# A nanobody against a DUF861 domain-containing protein

The starting design was a nanobody that laid all three CDRs across the β-strands of a DUF861 domain-containing protein from an Alphaproteobacteria bacterium. The structures and binding effects described here were all computed, not measured.

Target: MKVIPFPTNPLADATWEEVEKERLVSGAPKRAWKSLYSSKSDEFHTGIYECTPGSWHVTYNEDEFCTLIEGRLKMTSEQGDTQEFQAPASFVIPSGYKGTWEALTKLRKFFVIYEKTKS

Starting nanobody: QVQLVESGGGLVQAGGSLRLSCAASGATSRVYSYTWFRQAPGKEREFVAAVNWVNGSTTYLPSVKGRFTISRDNAKNTVYLQMSSLKPEDTAVYYCGGRLLGFGLPPSRYDYWGQGTQVTVSS

Predicted complex (target, then binder):
Amino acid sequence: MKVIPFPTNPLADATWEEVEKERLVSGAPKRAWKSLYSSKSDEFHTGIYECTPGSWHVTYNEDEFCTLIEGRLKMTSEQGDTQEFQAPASFVIPSGYKGTWEALTKLRKFFVIYEKTKS
Amino acid sequence: QVQLVESGGGLVQAGGSLRLSCAASGATSRVYSYTWFRQAPGKEREFVAAVNWVNGSTTYLPSVKGRFTISRDNAKNTVYLQMSSLKPEDTAVYYCGGRLLGFGLPPSRYDYWGQGTQVTVSS
């Protein structure tokens, strides 16, 4: 068994996807990502994610650890709490979070997602 | 949205071989795992094989291990199920499914299913 390194420039061949109009708040943001590791149980996923400037509504059904390595992010909860993050920054978006993801610049992050399987 | 289209089913004699294809299109970058299931008339849907698109690991139903091989072609966004040494009990409709990451957009975890392809193994 080997330690799994993340490759250099893992998004070079990634497909960029527009955020759905129904979720869009402002701008014309696009997103790209690669999962670089998934556990056998499919409960643990990690990799790299990028998005371009813009804002959209989010609802998280899984816990996500983020390490922002490039850019500025503003998150506003449905209760109106606003939090800003400037790279380098690390934070957790807990399962059940609802609000707005606003990319003030192009963002790049490492992510870890935990998603409990239904049992 | 992700769309999955199965093909390659048909009628084959016992001991024969078939290769099923599952062509994926649309927002496929969110998919981390592809799975084959099968369902025979009057039975519950049964897991057959899975491939994790991220690390390439494979898992098989014990009764098909050594006879079936799941594989992928990233360039074509296509998953294959190579079936050999087919038995009448392998007769079923075979379905391809996929699981996704959402990043705060629904669905955050979602199985897409195709229409299925019939495999019939005659004695």

Numbering runs sequentially along each chain. In CDR3, L101 and F103 shared a hydrophobic patch around target F111 and I113, G104 paired its backbone with target T59, and L105 and P106 leaned on target R23. In CDR1, R30 lay against target W33, and Y32 against target D42 and H45. CDR2 followed the target's S35–S38 strand with V54 and N55.

## Around target D42 and the neighboring strands

Round 1, S33→R in CDR1, was predicted to improve binding. The serine had only grazed target D42, whereas arginine was long enough to form a salt bridge with that loop residue, the likely source of the gain. The binder's F103 backbone also picked up a hydrogen bond to target E62. This became the working design.

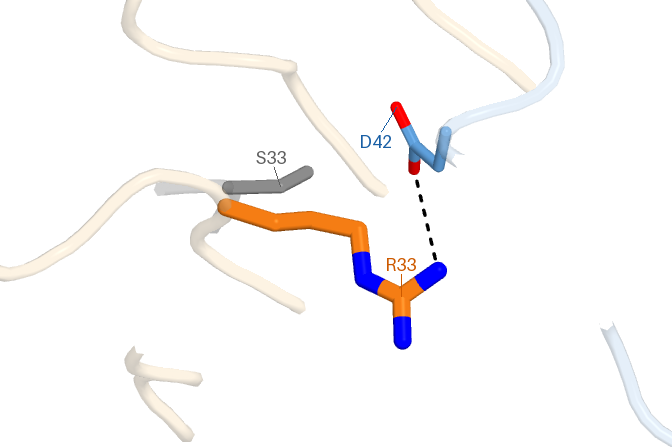
S33→R beside target D42, with the old side chain gray, the new one orange and the target blue. These views use one predicted model apiece and draw its polar contacts as dashes; only those that persist from model to model count as bonds in the text.

Round 2, N55→D in CDR2, was computed to be unfavorable and was dropped. Asparagine had hydrogen-bonded to the backbone of target S38 and S39; aspartate held no lasting contact, and binder N52 lost its bond to target D42. The site probably needed the amide's donor group, which a carboxylate lacks.

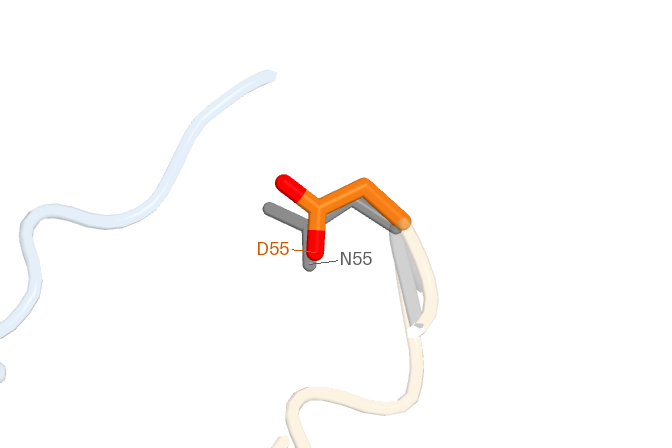
N55→D, with the old binder laid onto the new pose and no target residue near enough to draw.

Round 3 combined V54→L/N55→D and gave a poorer predicted binder. Valine had rested on target S35, Y37 and S38, but the variant could not be placed reliably. Since the aspartate was unfavorable alone, leucine's own effect remained unknown.

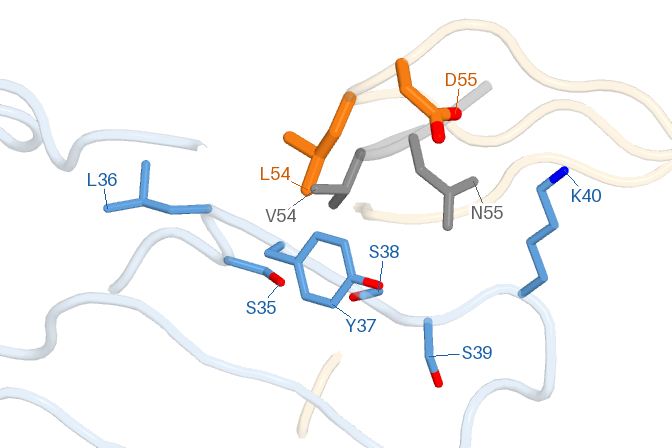
V54→L/N55→D along target S35 through K40.

In round 4, S29→N/R99→L/L101→I/R109→T, spanning CDR1 and CDR3, was predicted to impair binding. The mutations removed the arginines that had paired with target E115 and E20 and reshaped the leucine lying on target H45, F111 and I113. No dependable pose emerged, and no single mutation could be blamed.

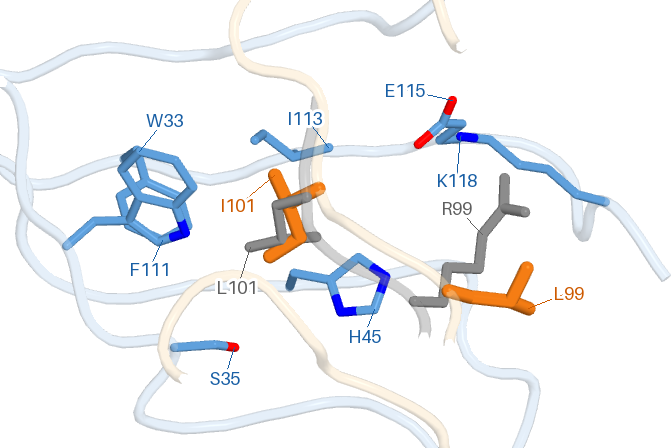
L101→I/R99→L near target H45, F111, I113 and E115.

Round 5, N52→D in CDR2, was also a poorer predicted binder. Asparagine had hydrogen-bonded to target D42. The variant's placement was uncertain, but repulsion between two carboxylates would be a reasonable explanation.

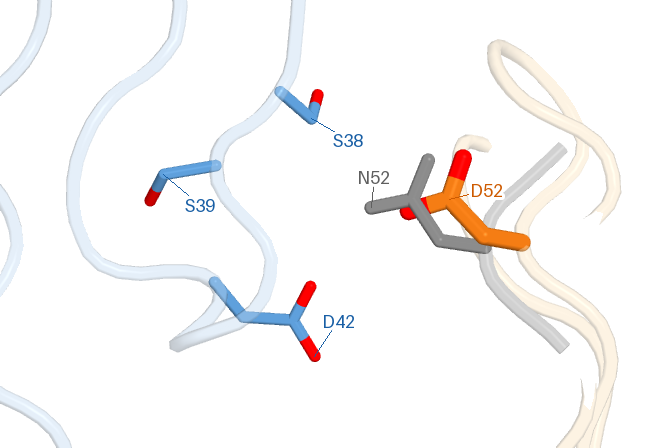
N52→D beside target S38, S39 and D42.

Round 6, Y32→F in CDR1, left predicted binding about the same. The ring stayed against target H45 while losing contact with target D42, suggesting that the hydroxyl contributed little. The working design kept tyrosine.

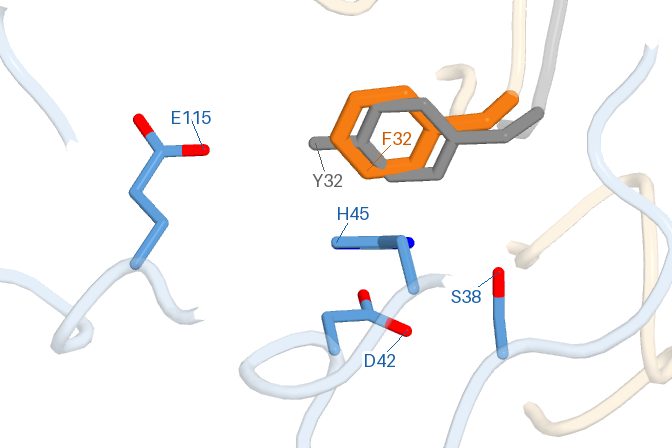
Y32→F among target S38, D42, H45 and E115.

## CDR3 and the strand at target T59

Round 7, N55→L/R99→N/F103→W/G104→V, was computed to be strongly unfavorable. It took away the side chains bonding to target S38, S39 and E115, enlarged the ring seated among target W33, Y49 and F111, and added bulk opposite target T59. With no trustworthy model of the complex, these effects could not be separated.

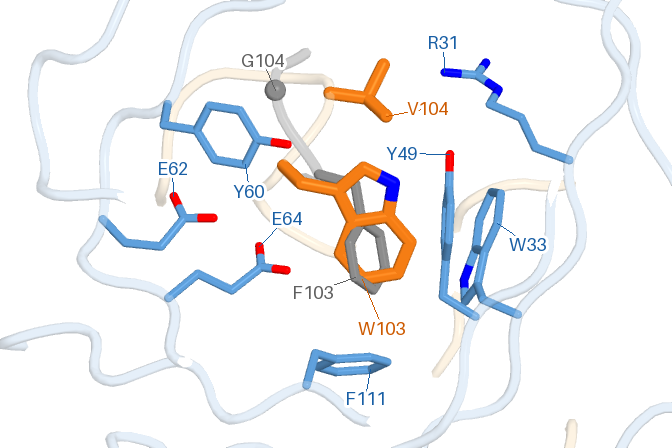
F103→W/G104→V near target R31, W33, Y49, Y60 and F111.

Round 8 made G104→T alone and was predicted to impair binding severely. Glycine had hydrogen-bonded to target T59, main chain to main chain, and the threonine variant found no convincing fit. That close approach probably left no room for a side chain, or required backbone angles that favor glycine. Neither this variant nor the previous one was kept.

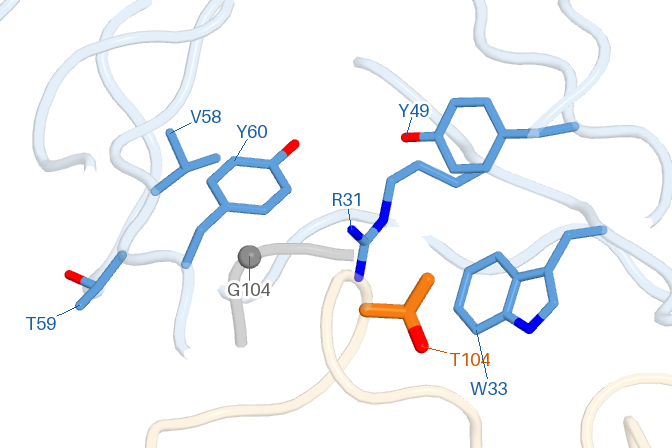
G104→T laid onto the earlier pose, near target W33, Y49, V58, T59 and Y60.

In round 9, P106→G/R109→K was computed to be roughly neutral and was not adopted. Glycine only brushed target R23, where proline had rested, and lysine did not maintain the salt bridge to target E20. New backbone hydrogen bonds, from binder G104 to target E62 and binder L105 to target R23, may have compensated.

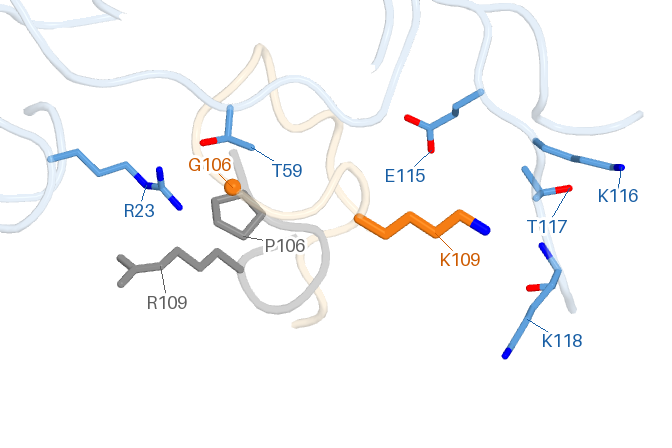
P106→G/R109→K, with the old binder laid onto the new pose, near target R23, T59 and E115.

## CDR1 beside target T15 and W33

Round 10, S29→N/R30→T, gave a far better predicted binder and became the working design. Serine had merely skimmed this surface, but asparagine lay against target A14 and hydrogen-bonded to the backbone of target T15 and W33, tying a loop to a strand. Threonine preserved the contact with target W33. It gave up arginine's salt bridge to target E17, but also removed a positive charge from beside target R31. Elsewhere, the bond between binder F103 and target E62 disappeared.

The new hydrogen bonds and reduced repulsion plausibly outweighed those losses, although neither mutation was tested alone. S29→N had also appeared in round 4, where its companions may have masked any benefit.

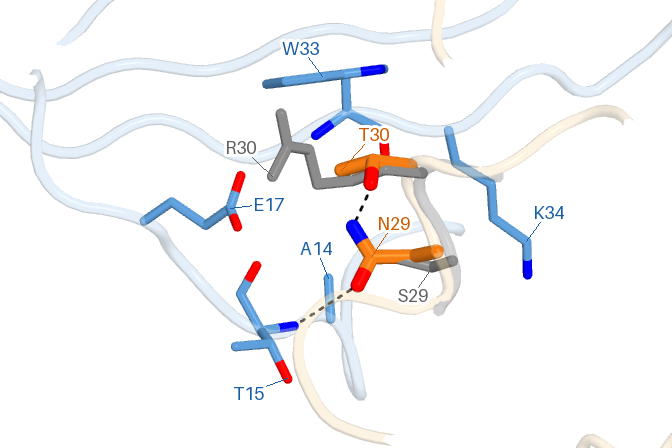
S29→N/R30→T against target A14, T15, E17, W33 and K34.

## The hydrophobic patch and its rim at target E62

Round 11, L101→Y/F103→Y/G104→R/Y112→N, all in CDR3, was computed to be highly unfavorable. Binder Y101 gained hydrogen bonds to target W33 and H45, but neither new tyrosine rested on target F111, and binder Y103 also left target Y49, E64 and I113. Arginine lost glycine's backbone bond to target T59. Given round 8, replacing the glycine may have been enough to unseat the loop.

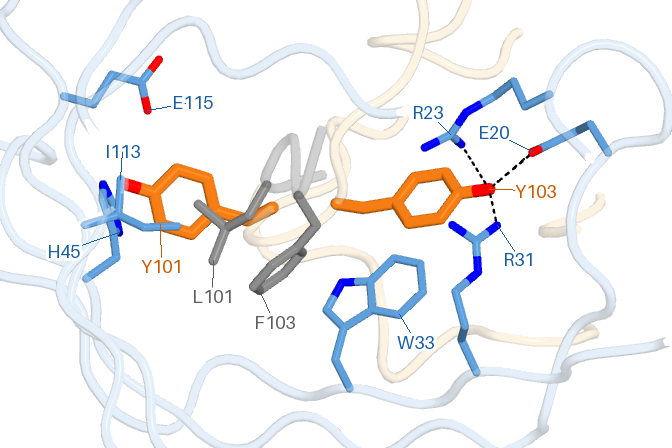
L101→Y/F103→Y among target R31, W33, H45 and I113.

Round 12, V54→R/G104→K, produced a much poorer predicted binder, with no reliable pose. Long, charged side chains replaced both the CDR2 valine on target S35–S38 and the glycine at target T59. This fitted a need for glycine but said little about binder position 54.

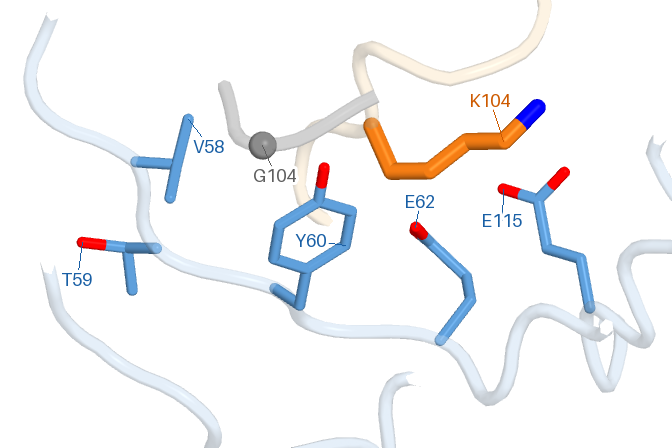
G104→K laid onto the earlier pose, beside target V58, T59, Y60 and E62.

In round 13, G26→Y/G102→D/P106→I/P107→V was predicted to impair binding greatly. The aspartate sat close to the like-charged target E62, and replacing the prolines loosened contacts with target R23 and N61. In CDR1, tyrosine lay on target T15 in place of a backbone hydrogen bond, and nearby contacts with target A14 and E17 vanished. Repulsion and altered loop shapes could both have contributed.

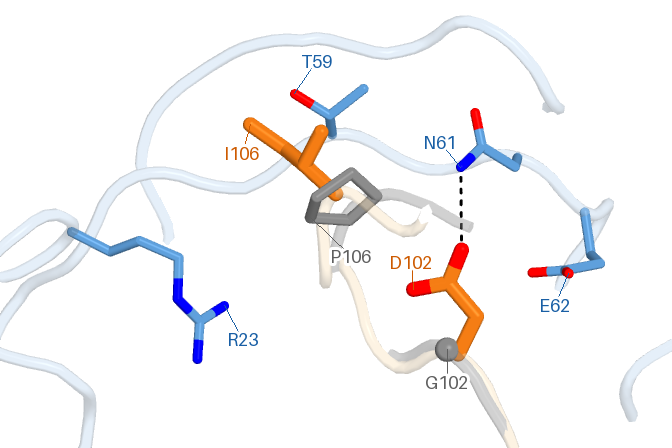
G102→D/P106→I near target R23, T59, N61 and E62.

Round 14, R99→K/L100→I/G102→Q/Y110→R in CDR3, made little difference to predicted binding. Target E115 lost its bonds to binder positions 99 and 32, but the new R110 formed salt bridges with both it and target E62. Isoleucine stayed on target W33, and glutamine made only glancing contact. The exchanges apparently balanced, and the round 10 sequence remained the working design.

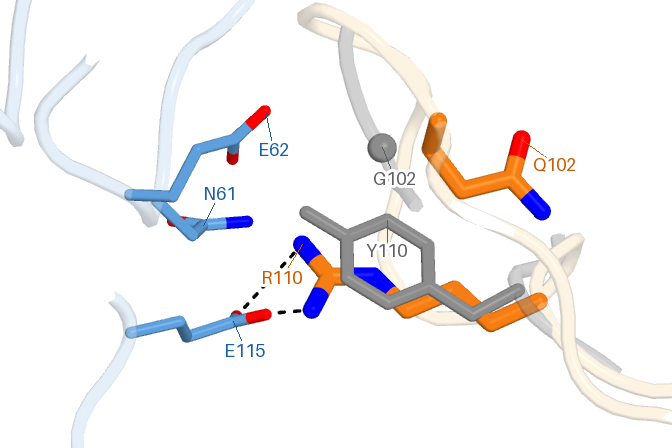
G102→Q/Y110→R beside target N61, E62 and E115.

Round 15, F103→D/L105→I/P107→R/S108→D in CDR3, was computed to be favorable and was kept. Binder D103 surrendered most of the ring's hydrophobic contacts but stayed against target Y49 and formed a salt bridge with target K109, despite the nearby target E64. Binder I105 left target R23 and made backbone hydrogen bonds to target T59 and N61. Binder R107 paired with target E62, while binder D108 found no stable partner. Binder L101 also gained contacts with target W33 and S35. Together, the polar interactions seem to have more than repaid the lost ring, though no one mutation could be credited.

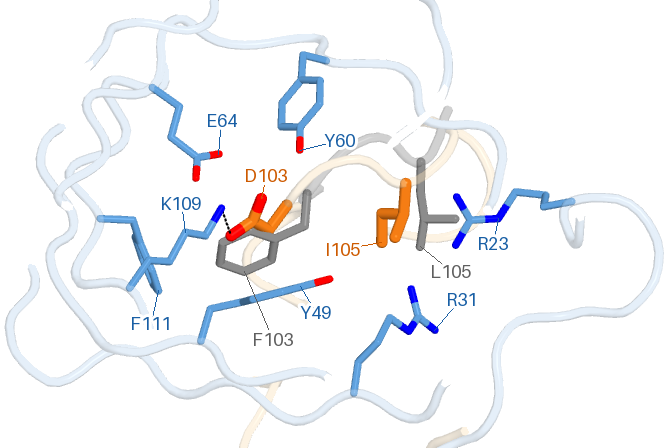
F103→D/L105→I near target R23, Y49, E64, K109 and F111.

## What the target wants from a binder

The best design carried S29→N/R30→T/S33→R/F103→D/L105→I/P107→R/S108→D. It was a far better predicted binder than the start, with an interface modelled at moderate confidence.

Final nanobody: QVQLVESGGGLVQAGGSLRLSCAASGATNTVYRYTWFRQAPGKEREFVAAVNWVNGSTTYLPSVKGRFTISRDNAKNTVYLQMSSLKPEDTAVYYCGGRLLGDGIPRDRYDYWGQGTQVTVSS

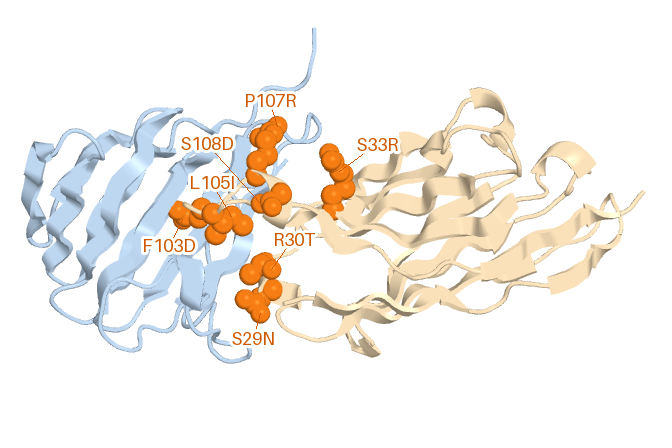
The whole final complex, with the target pale blue, the binder pale orange and the side chains that differ from the start as orange spheres.

The predictions favored hydrogen bonds to the target's exposed backbone, made by the amides of binder N29 and N55 and the main chain of binder G104 and I105. They favored arginine at binder position 33 and a neutral amide at 52, both facing target D42, and a small neutral residue at binder 30 alongside N29. Hydrophobic binder V54 and L101 covered the strands, though neither was varied alone, and either tyrosine or phenylalanine served at binder 32. Binder position 103 did not have to be aromatic: aspartate facing target K109 was favored as part of a set that also placed arginine against target E62.

The predictions argued against aspartate at binder positions 52 and 55, and less certainly at 102. Above all, they favored keeping glycine at binder 104, since every variant that replaced it was a much poorer predicted binder.